Engineer: The site on this DUF3368 domain-containing protein from Desulfobacterales sets exposed aromatic and aliphatic side chains among charged ones. How does a 74-residue minibinder cover the grease and still satisfy the charges?

The target is MVVSDSSPLIALSSVDRLDLLKLLFDTVIIPVVVHDEVVGITSKNHGELPSFIRIEPVATEFPVRFLKLNLHTGESEAIALALERGIQGIILDDKHAREIATDLGLKVIGTLGLLILAKRKGFLLEVRLLITQIIERVNFRIAPSVLNRALSLIDEPSL

The starting binder is MSSSEELEELLKELEKLLKDLIKGKNGKKPSEYRSKVEEIAFKFNKKSKSNKDKKSKRAFLKLIFKIWKALRQQ

Analyst: Its second and third helices face the site. Every structure and binding outcome here is computed, not measured.

Engineer: Would R34I+K62R+I64K+F65I beat the starting baseline?

Analyst: Probably not; it is predicted to fall far short, with no reliable pose. Binder I64 originally rests on target F62 and F66, and binder F65 on target L83 and L104. Putting a charge there and removing a ring plausibly spoils that hydrophobic patch.

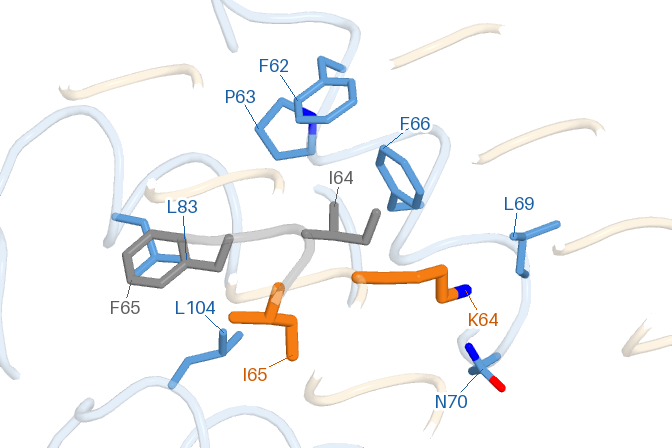
I64K+F65I near target F62, F66, L83 and L104, with old side chains gray, new ones orange and target residues blue. The close-ups each come from a single predicted structure, whose polar contacts are dashed; some don't hold up in repeat predictions, and the text doesn't count them.

Engineer: How does predicted affinity change with K57H+R58I+L61M+F65M?

Analyst: It falls sharply, and the placement becomes uncertain. Isoleucine cannot keep binder R58's salt bridge to target D103, and two flexible methionines may fill the hydrophobic surface less snugly.

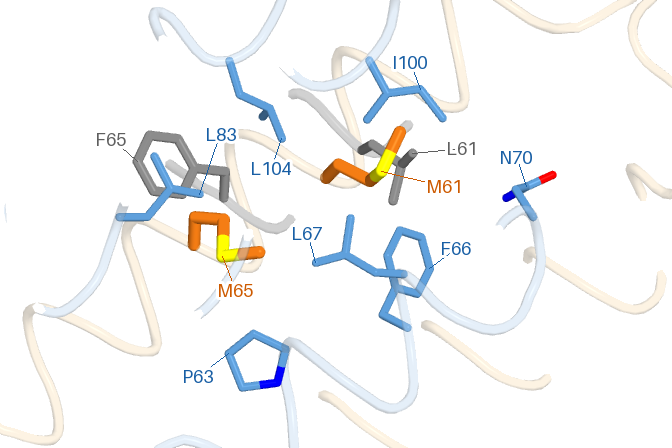
L61M+F65M near target F66, L67, L83 and L104.

Engineer: Does binding drop with Y33E+V37I+I64V+W68V?

Analyst: Yes, steeply in the prediction, which finds no convincing arrangement. Binder W68 spans target F62, P63, L83 and E84, a reach valine presumably cannot match.

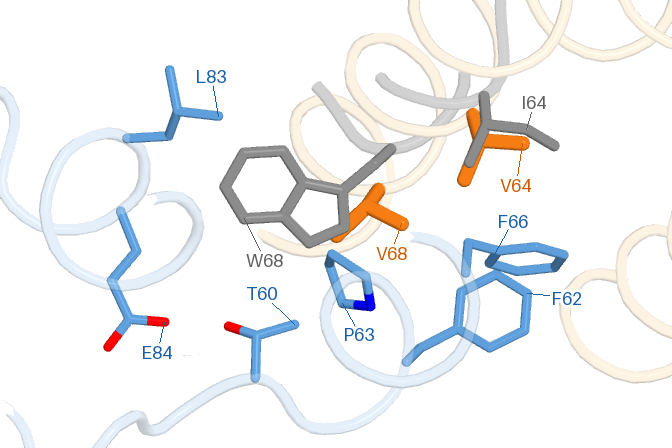
W68V+I64V near target F62, P63, F66 and L83.

Engineer: Weaker or stronger with E38P+K54R+K62A+F65L?

Analyst: Much weaker, as modelled, with no dependable pose. Proline removes binder E38's salt bridge to target R65 and may distort the helix, while binder 62 and 65 both shrink.

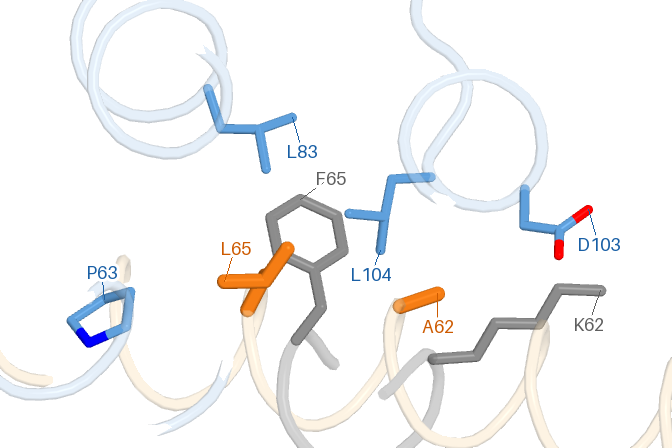
F65L+K62A near target L83, D103 and L104.

Engineer: Is binding gained or reduced with S3D+L61T+F65M+W68V?

Analyst: Predicted binding is greatly reduced, and the docking is unresolved. The binder gives up both rings that touch target L83, a likely cause, though nothing separates the edits.

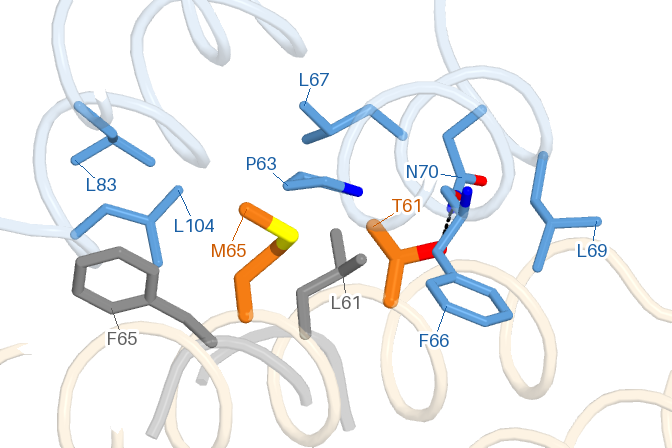
L61T+F65M near target F66, L67, L83 and L104.

Engineer: What is the expected outcome of E38R+K57H+K62R+F65L?

Analyst: Likely severely impaired, again without a trustworthy pose. Arginine at binder 38 would face target R65, trading attraction for repulsion, and binder 65 loses its ring too.

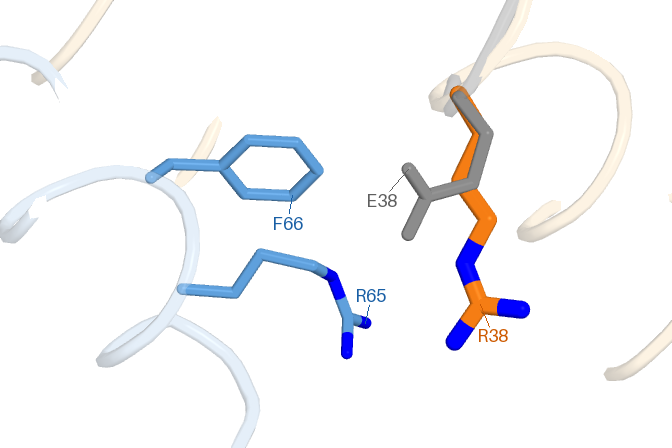
E38R near target R65 and F66, laid onto the earlier design's pose.

Engineer: Would K16D+R34Y+L61T+I64V outperform the baseline?

Analyst: Most likely, yes; it is predicted to bind better and becomes the baseline. Binder Y34 packs against target F62, where arginine had no steady contact. Binder T61 keeps target F66 and exchanges L67 and I100 for L104, while V64 holds both target phenylalanines.

Binder E38 also gains target F62, and binder F65 gains target F66, so the smaller side chains may let neighbors settle closer. L61T and I64V each appeared in a losing mutant, but alongside W68V.

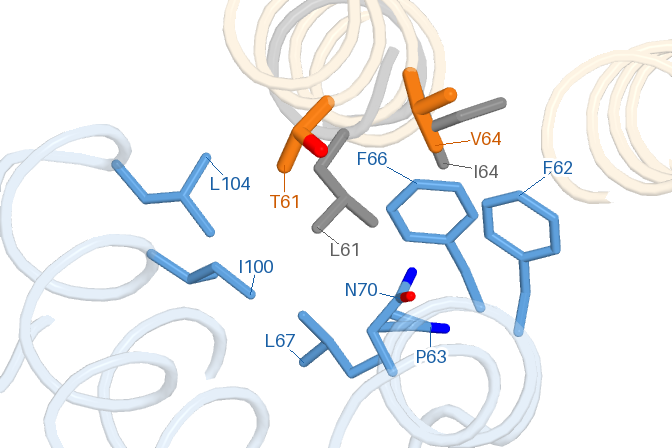
L61T+I64V near target F62, F66, L67 and L104.

Engineer: What happens to predicted affinity with R58Y+V64I+F65M+K69R?

Analyst: It falls, so the baseline stays. Binder F65 touches target P63, F66, L67, L83 and L104; methionine lets go of F66 and L83. Binder salt bridges from R58 to target D103 and K54 to target E99 also vanish. New hydrogen bonds, from binder Y58 to target H96 and binder R69 to target L104's backbone, apparently don't compensate.

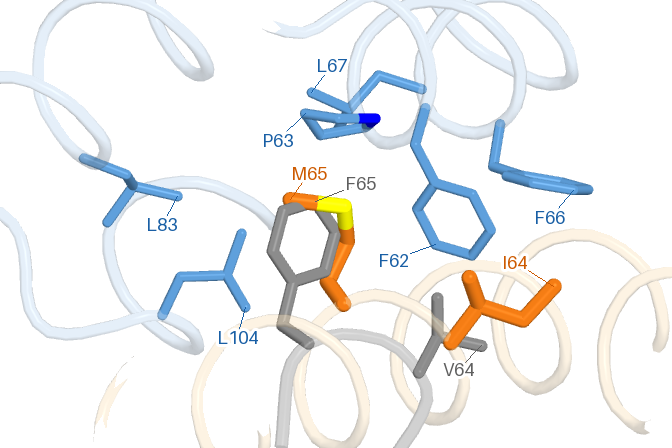
F65M+V64I near target F62, F66, L83 and L104.

Engineer: Does K36E+N45H+N51D+S56I lower binding?

Analyst: No, predicted binding climbs, and this mutant becomes the baseline. Binder N45 only grazes target L69 and N70, whereas histidine's ring lies against L69. That may explain the gain, though the other edits, which make no steady contact, could contribute.

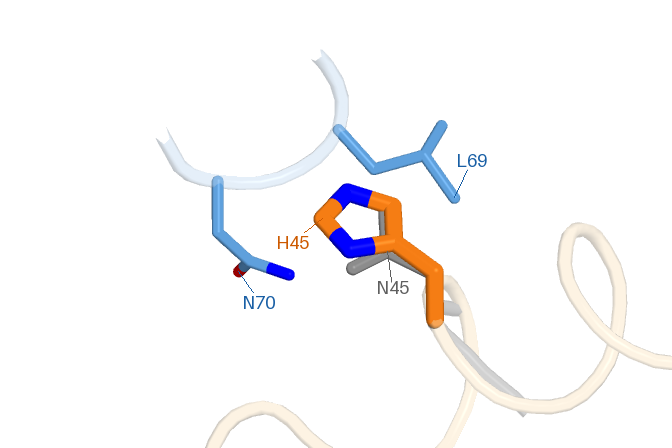
N45H near target L69 and N70.

Engineer: Is the binder weaker or stronger with A41Q+K54D+F60L+V64A?

Analyst: Far weaker, by prediction. Binder Q41 adds target L69, but D54 loses the salt bridge to target E99, L60 scarcely reaches target F66, and A64 loses target F62. Thinner cover over those rings is a plausible cost.

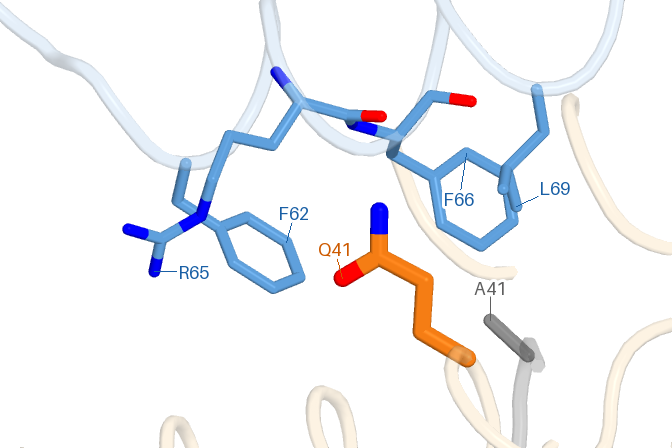
A41Q near target F66 and L69.

Engineer: Does E38R+H45R+V64W+F65D gain or lose binding?

Analyst: It loses heavily in the prediction, with no credible pose. Aspartate would bury a charge in the hydrophobic patch, tryptophan may crowd target F62 and F66, and binder R38 would oppose target R65.

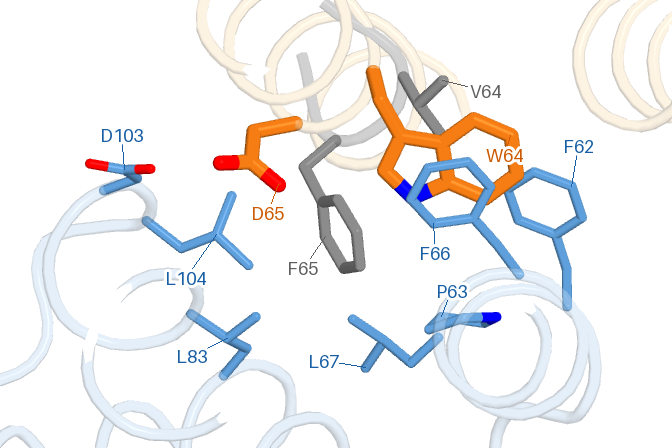
F65D+V64W near target F62, F66 and L83, laid onto the earlier design's pose.

Engineer: What should we expect from Y34L+E38F+A41V+F65N?

Analyst: Likely much poorer binding, in a different pose. Binder F38 takes over the patch that binder F65 occupied, leaving N65 against target G105, and binder 41 moves from target F66 to D103 and L104. The patch seems to attract a ring, but this arrangement sacrifices the salt bridge to target R65.

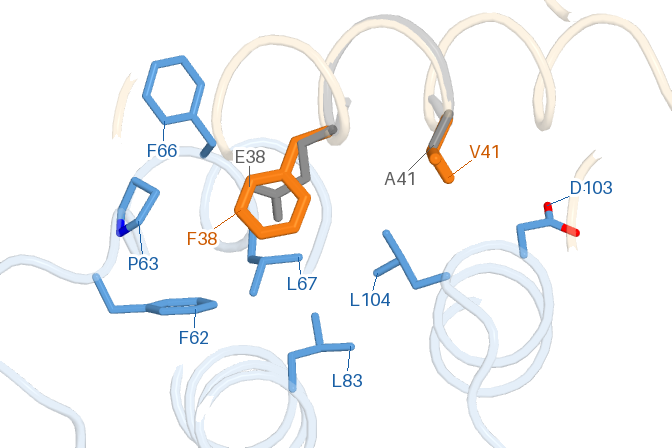
E38F+A41V near target F62, F66, D103 and L104, with the old binder laid onto the new pose.

Engineer: Would E38D+F60K+V64L+W68M top the baseline?

Analyst: Probably not; predicted binding is far worse and the placement unreliable. The binder loses F60's ring against target F66 and W68's broad contact, and the shorter aspartate may struggle to reach target R65.

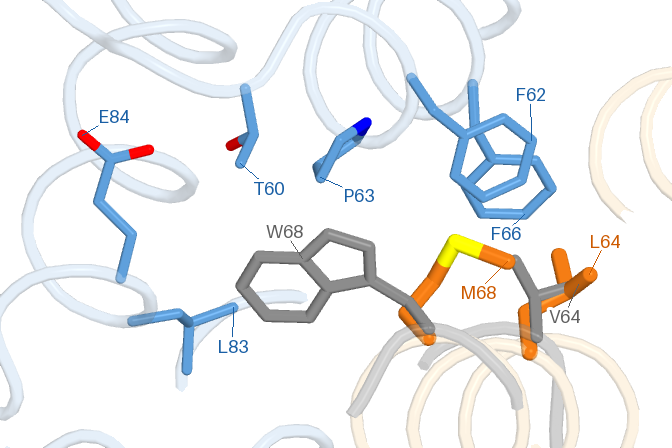
W68M+V64L near target T60, F62, F66 and L83, laid onto the earlier design's pose.

Engineer: Where does predicted affinity go with H45N+K49Q+D51P+F65M?

Analyst: Sharply down. Binder N45 only brushes target L69, and M65 again misses target F66 and L83. Binder F60 also leaves target F66, while R58 replaces K54 as the partner of target E99. Both lost rings plausibly matter, as may the loop proline.

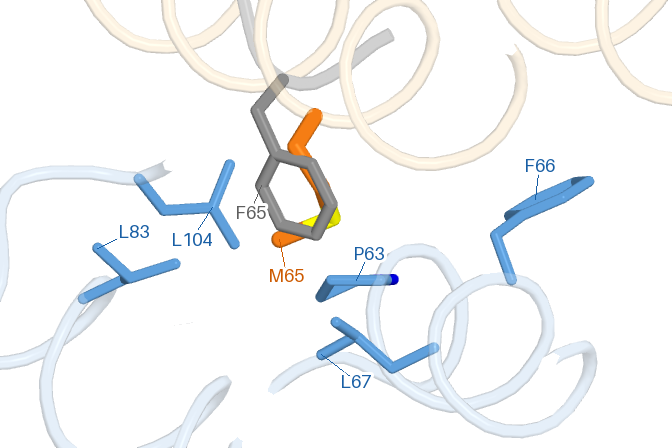
F65M near target P63, F66, L67, L83 and L104.

Engineer: Does binding drop with Y34R+R58H+F60I+K62E?

Analyst: Yes, a large predicted drop, with no settled pose. Binder R58 and K62 both meet target D103; mostly neutral histidine and negative glutamate should suit it poorly. The binder rings touching target F62 and F66 from positions 34 and 60 go too.

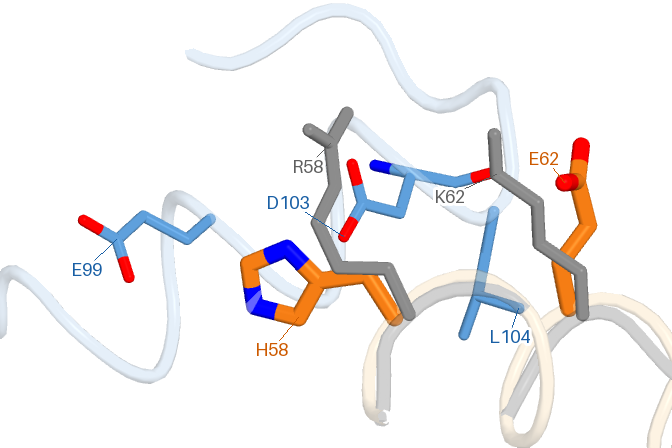
R58H+K62E near target E99, D103 and L104.

Engineer: Weaker or stronger with L21V+E39K+F42V+K49T?

Analyst: Stronger, as predicted, and it becomes the baseline. None of these positions steadily touches the target before or after, so the contacts don't explain the gain.

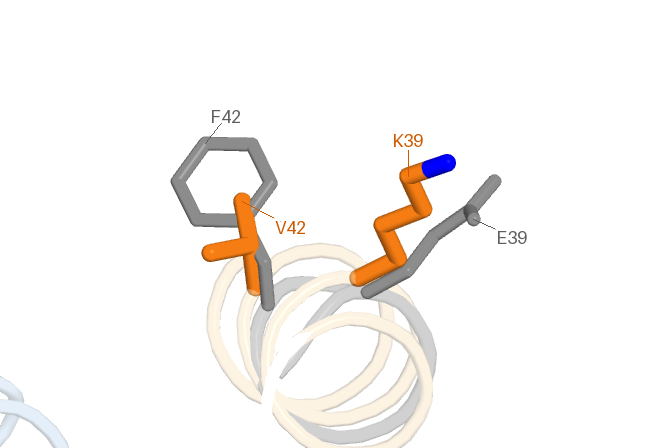
F42V+E39K, with no target residue close enough to be drawn.

Engineer: Which design is best overall?

Analyst: That one, combining K16D+R34Y+L61T+I64V, K36E+N45H+N51D+S56I and L21V+E39K+F42V+K49T. It is predicted to bind far better than the start, with a confidently modelled interface.

Its sequence is MSSSEELEELLKELEDLLKDVIKGKNGKKPSEYYSEVEKIAVKFHKKSTSDKDKKIKRAFTKLVFKIWKALRQQ

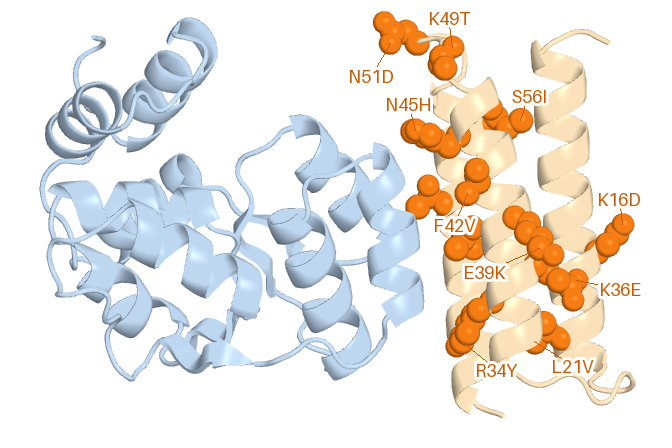
The whole final complex, with the target pale blue, the binder pale orange and side chains that differ from the start as orange spheres.

Engineer: So what does this target want from a binder?

Analyst: The predictions favor an aromatic center: binder F65 and W68 over the patch around target P63 and L83. Every mutant replacing either fares worse, though always with other edits present. Around target F62 and F66, they favor rings at binder 34 and 60 and compact side chains at 37, 41, 61 and 64. Histidine at binder 45 packs on target L69 and, in the final model, hydrogen bonds to its backbone.

At the rim, they favor complementary charges: binder E38 for target R65, binder K54 for target E99, and binder R58 and K62 beside target D103. They argue against reversing those charges, burying a charge at binder 64 or 65, or trading the central rings for smaller or more flexible side chains.